Side-chain choices in a minibinder for UPF0251 protein METEAL_19540

The target is the bacterial UPF0251 protein METEAL_19540.

Target sequence: MPRRPCCKRVEELPGVRYFKPRGVPLADLEEVSLAFEELEALRLAHQEGLYQQEAAERMGVSRATFGRVLDAAHRKITRALVGGLALRIEGGAYTLE

Starting minibinder: QDLAAGENEAEKFLFLINGILFALEKKRLAREHGGLSPALVREARRRADRQMAEVVRRFIVEQ

Predicted structure:
Amino acid sequence: MPRRPCCKRVEELPGVRYFKPRGVPLADLEEVSLAFEELEALRLAHQEGLYQQEAAERMGVSRATFGRVLDAAHRKITRALVGGLALRIEGGAYTLE
Amino acid sequence: QDLAAGENEAEKFLFLINGILFALEKKRLAREHGGLSPALVREARRRADRQMAEVVRRFIVEQ
């Protein structure tokens, strides 16, 4: 079996956030969970504008792992925005450094 | 403008969403046209801005 993913380095956390569509009854509201390392990958790629190799080094992961984390993050953001789902920023396997 | 900590965090999150929308539109247009040009980057920006306006209208940040 492959090893479990190691903790990824995250340099800063936003406040824990819940981002949801207006006017959707709670009973109908589905959620997508965005892990803190997924948010960190988005921050490094799109806010700091780092190339994947440099961003991966900042997070202490391989370039391949960074790419997979970033791709997952992109899919989750798109699902929430297009599908009208709540986005909860929580959890993950990370170390705050 | 200094904002309360919670409002500042909401604005930082929305700014990140805007950047993500722009990156995704650039990727989409690059795929459709076989590359990017300055004109396509400007179009990606325009599309992302329109999408961001809808996001702000349709979604709220809660804690």

All structures here are computed, and every effect on binding is a prediction that no experiment has checked.

What happens with glutamate in place of Arg58, at the end of the binder's second helix, and aspartate in place of Val61, in its strand? The pair is predicted to weaken binding greatly, so the starting design remains the baseline. Arg58 makes a backbone hydrogen bond with target Arg22, and Val61 rests against target Phe19. The variant has no reliable modeled placement. A charge beside that aromatic ring may be costly, but the two mutations cannot be judged separately.

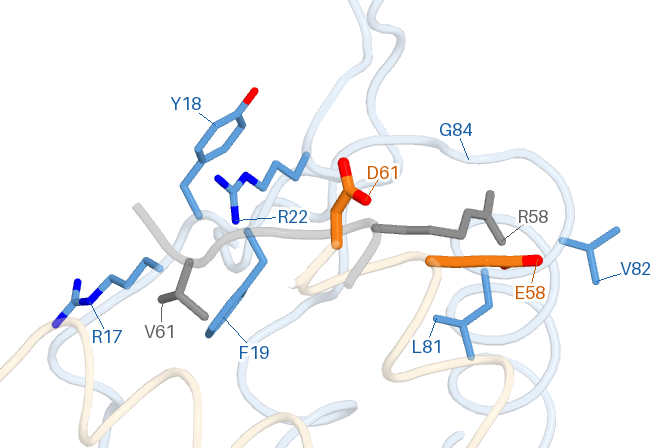
Glutamate in place of Arg58 and aspartate in place of Val61, with old side chains gray, new ones orange and target residues, including Phe19 and Arg22, blue. In every panel, a dashed line is a polar contact in that particular model; only those that persist from model to model count as bonds in the text.

How does lysine fare in place of Val55, in the binder's second helix? It ranks far lower and is dropped. Valine sits against target Phe19 and Leu81, whereas the lysine variant finds no convincing position on the target. This hydrophobic patch probably offers a charged group nothing to make up for the water it must shed.

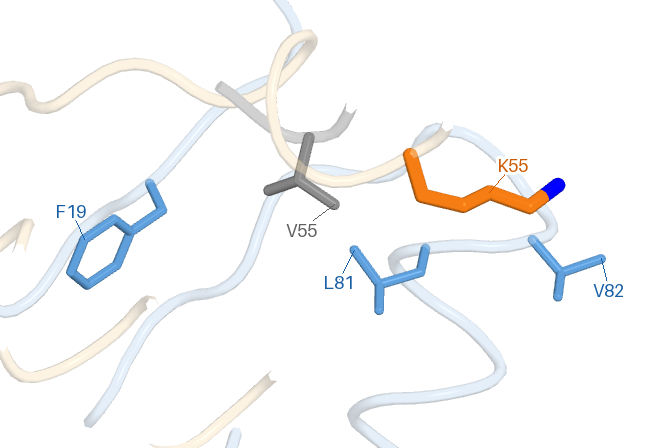
Lysine in place of Val55, near target Phe19, Leu81 and Val82.

What about isoleucine in place of Glu62, in the binder's strand? This step comes out ahead in the prediction and becomes the baseline. Both residues form a backbone hydrogen bond with target Tyr18 and lie against target Tyr18 and Lys20. Isoleucine favors strands and may better suit the ring and the lysine's hydrocarbon stem. Elsewhere, binder Val56 gains a backbone hydrogen bond to target Arg22, while binder Glu9 loses its bond to target Gly15.

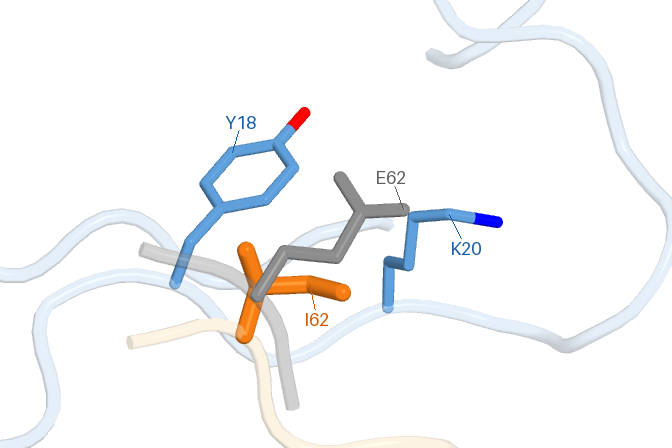
Isoleucine in place of Glu62, beside target Tyr18 and Lys20.

What does asparagine do in place of Gln63, at the binder's tail? The ranking is essentially unchanged, and glutamine stays. Glutamine only grazes target Gly15 and Val16, and the shorter asparagine grazes just Gly15. Exchanging one amide for another seems to matter little when neither is closely engaged.

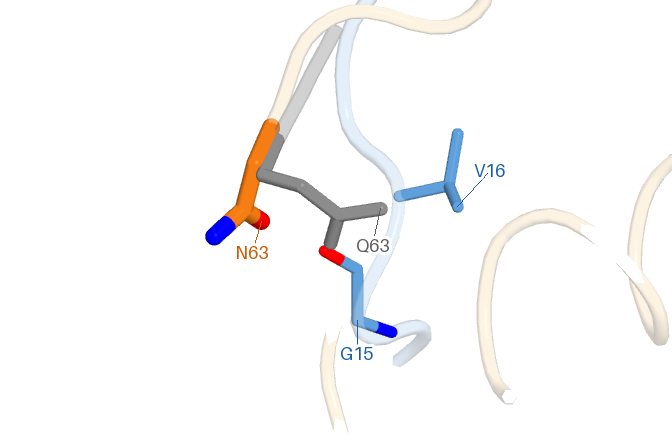
Asparagine in place of Gln63, near target Gly15 and Val16.

How does the design respond to tyrosine in place of Gly19, in its first helix? It comes out behind in the prediction, so glycine is kept. The tyrosine turns a faint contact with target His46 into real packing. That does not explain the decline, but it shows that added contact need not improve a design.

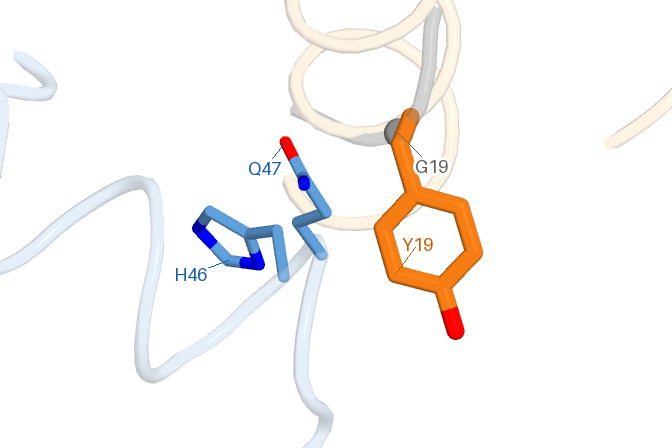
Tyrosine in place of Gly19, near target His46 and Gln47.

What follows from aspartate in place of Lys12 together with leucine in place of Phe13, both in the binder's first helix? The combination is predicted to be very damaging and is set aside. In the baseline, Lys12 has a backbone hydrogen bond to target Gln47, and Phe13 nestles among target Val16, Phe19 and Ile89. No dependable complex emerges for the variant, and this step alone cannot separate the charge reversal from the loss of the ring.

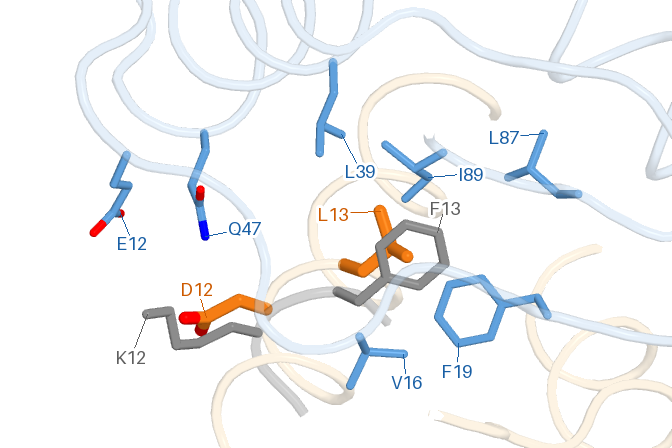
Aspartate in place of Lys12 and leucine in place of Phe13, with target residues including Val16, Phe19, Gln47 and Ile89.

Where does phenylalanine in place of Leu16, in the same binder helix, rank? It falls far below the baseline. Leucine contacts target Leu42 and Gln47, and the ring reaches target Leu39 and Arg43 as well. However, binder Ile20 loses its packing against target Ile77, and binder Val56 its bond to target Arg22. The extra bulk may shift the binder at the expense of contacts elsewhere.

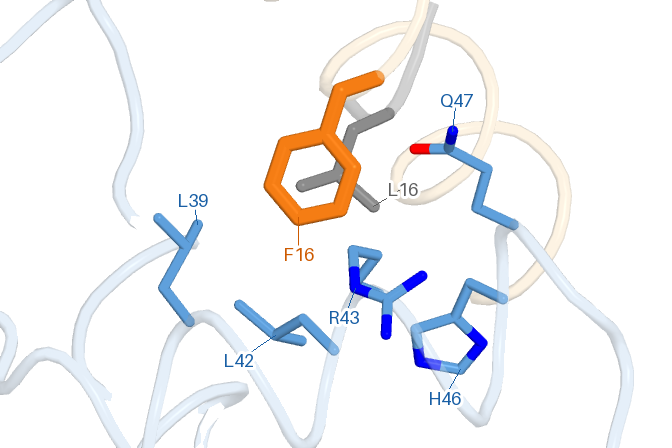
Phenylalanine in place of Leu16, among target Leu39, Leu42, Arg43 and Gln47.

And alanine in place of the same Leu16? This is predicted to weaken binding sharply, and leucine stays. The binder can no longer be placed with confidence, and a methyl group probably cannot cover target Leu42 and Gln47 as leucine does. With both a larger and a smaller residue far behind, the site appears selective about size.

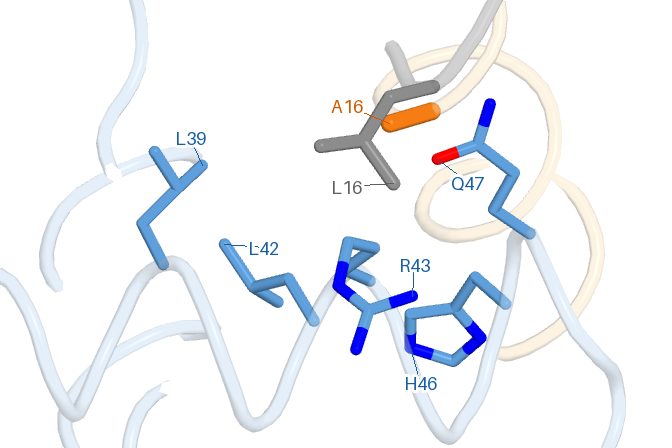
Alanine in place of Leu16, with target residues including Leu39, Leu42 and Gln47.

What is the effect of isoleucine in place of Val55, in the binder's second helix? The design ranks lower, though the drop is smaller than with lysine, and valine is retained. Both side chains meet target Phe19 and Leu81, so the contacts give no clear reason. One possibility is that the patch prefers a nonpolar residue but has little room for another carbon.

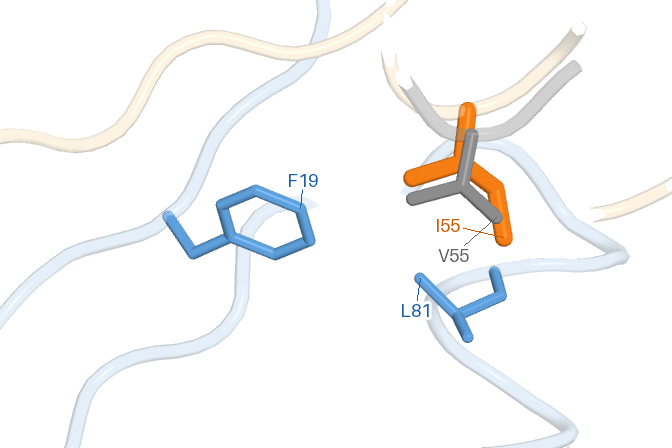
Isoleucine in place of Val55, beside target Phe19 and Leu81.

How does leucine in place of binder Phe13 do on its own? It comes out far behind in the prediction and is not kept. Of the ring's target partners, Val16, Phe19 and Ile89, leucine holds only Phe19. Binder Glu9 picks up contacts with target Gly15 and Val16, and binder Ile17 with target Phe19, while binder Val56 loses its bond to target Arg22. The broad ring seems necessary to span this patch. Its loss could account for the earlier paired result, though the effect of aspartate at position 12 remains unknown.

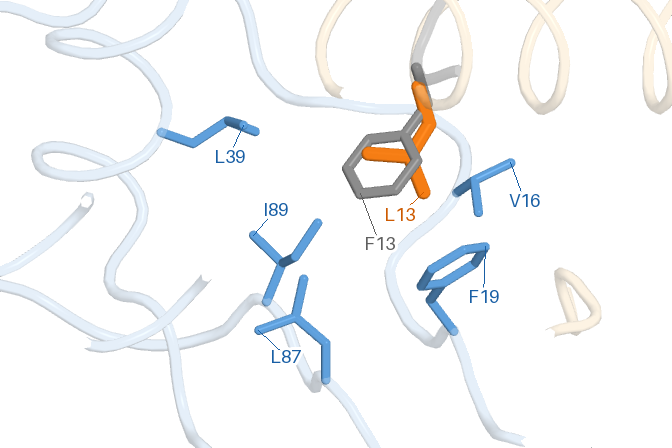
Leucine in place of Phe13, with target residues including Val16, Phe19 and Ile89.

What comes of glutamine in place of Phe59, at the start of the binder's strand? The prediction is severe damage, and the baseline stands. Phe59 lies against target Phe19, Lys20, Pro21 and Leu81, and its backbone bonds to target Arg22. With glutamine, the modeled arrangement becomes uncertain. A flexible polar amide is probably a poor substitute for a ring on this largely nonpolar surface.

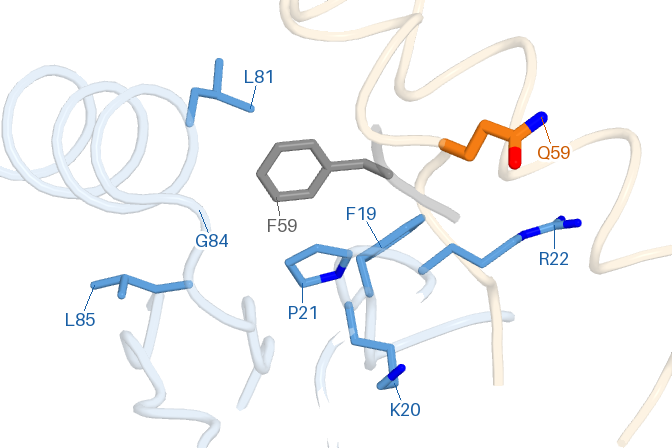
Glutamine in place of Phe59, with target residues including Phe19, Lys20, Pro21 and Leu81.

What if tyrosine stands in place of Arg57, late in the binder's second helix? The variant ranks much lower, so arginine remains. Arg57 contributes a backbone hydrogen bond to target Arg22, and the tyrosine variant yields no trustworthy complex. Tyrosine could in principle make the same backbone bond, so the contacts leave this result unexplained.

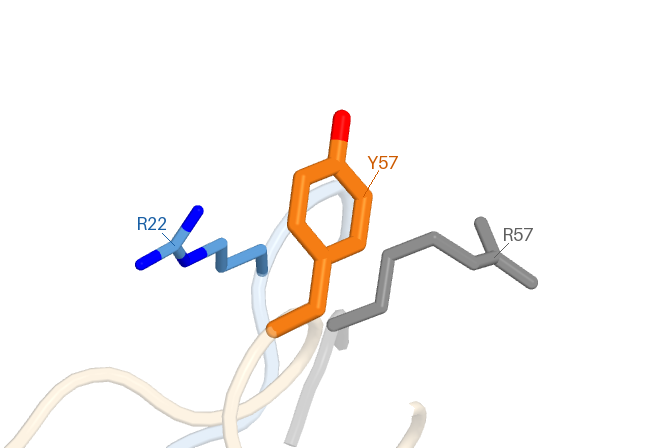
Tyrosine in place of Arg57, near target Arg22.

How do isoleucine in place of Ala23, in the binder's first helix, and leucine in place of Ile62, in its strand, fare together? They are predicted to weaken binding substantially, and neither is carried forward. Ala23 sits against target His46, and Ile62 against target Tyr18 and Lys20, but the variant's contacts cannot be modeled reliably. Crowding at the histidine or leucine's weaker preference for strands could contribute, though neither mutation is tested alone.

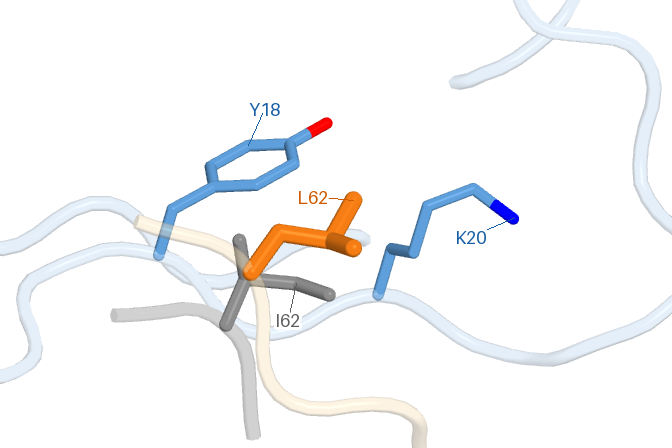
Leucine in place of Ile62, beside target Tyr18 and Lys20.

What about threonine in place of Ile20, in the binder's first helix, with leucine in place of Gln63, at its tail? The pair is predicted to be advantageous, and both enter the baseline. Ile20 fits against target Leu42, His46 and Ile77, whereas threonine only brushes these and target His74. Leu63 settles against target Val16 and makes a backbone hydrogen bond to target Arg17, where glutamine had only glancing contacts.

Elsewhere, binder Glu9 regains its bond to target Gly15, binder Phe13 and Leu16 reach target Leu39, and binder Ile60 loses its packing against target Lys20. A better anchored tail is a plausible explanation, but the credit belongs to the pair.

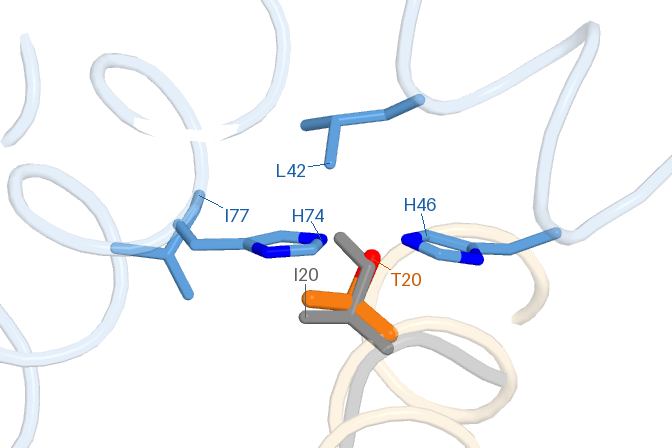
Threonine in place of Ile20, among target Leu42, His46, His74 and Ile77.

What does tyrosine do in place of Ile17, in the binder's first helix? It ranks far lower and is discarded. Isoleucine rests against target Ile77, and with tyrosine no credible bound arrangement is found. A long ring tipped with a hydroxyl may be too large or too polar for this hydrophobic spot.

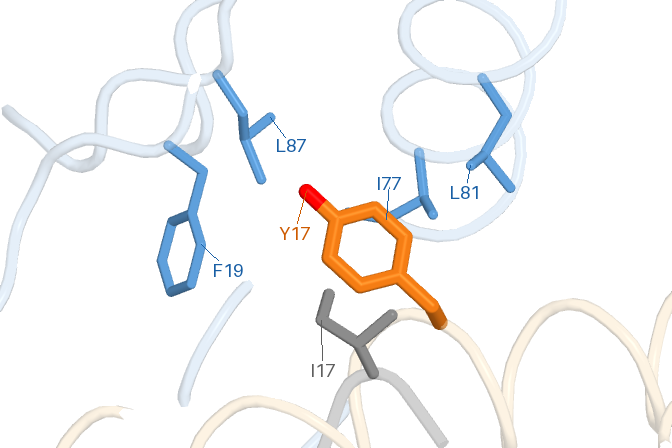
Tyrosine in place of Ile17, near target Phe19, Ile77, Leu81 and Leu87.

How does lysine fare in place of Val56, in the binder's second helix? It is predicted to strengthen binding and joins the baseline. Either residue bonds to target Arg22 through its backbone. Binder Ile60 recovers its packing against target Lys20, while binder Leu14 loses contact with target Phe19. These shifts do not clearly explain the gain, though lysine favors helices more than valine does and may suit a position facing water.

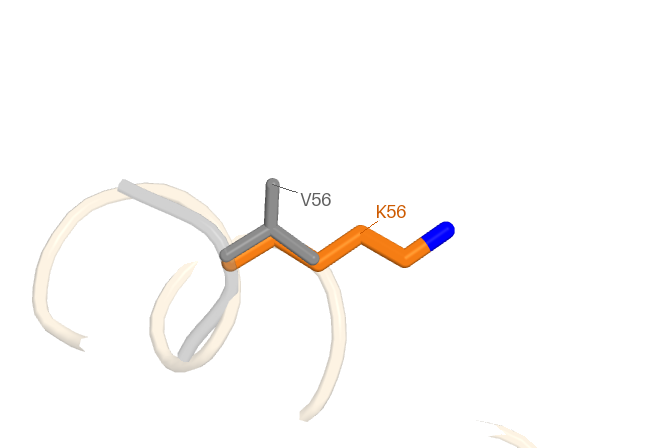
Lysine in place of Val56, with no target residue close enough to be drawn.

The best design of the series ranks far above the start. It carries threonine in place of Ile20, lysine in place of Val56, isoleucine in place of Glu62 and leucine in place of Gln63.

Its sequence is: QDLAAGENEAEKFLFLINGTLFALEKKRLAREHGGLSPALVREARRRADRQMAEVKRRFIVIL

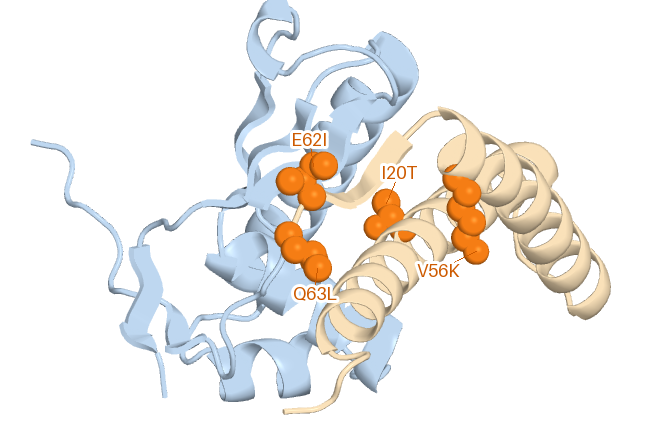
The whole final complex, with the target pale blue, the binder pale orange and the side chains that differ from the start as orange spheres.

For this target, the predictions favor a binder that combines backbone pairing with closely fitted hydrophobic side chains. Binder Arg58, Ile60 and Ile62 pair with the target backbone between Arg17 and Arg22. Binder Phe13, Ile17, Val55, Phe59 and Val61 surround target Phe19, while binder Leu16 meets the target helix at Leu39, Leu42 and Arg43.

On the binder, the preferred side chains are aromatic rings at 13 and 59, medium aliphatic groups at 16 and 17, a compact valine at 55 and a branched, nonpolar isoleucine at 62. Lysine is favored at 56 and arginine at 57, and threonine at 20 with leucine at 63 is favored as a pair. The predictions argue against charge at 55, a polar residue at 59, smaller residues at 13 or 16, and added bulk at 16, 17, 19 or 55. Acidic residues at 58 and 61, and isoleucine at 23 with leucine at 62, are also disfavored, although that evidence applies only to the combinations.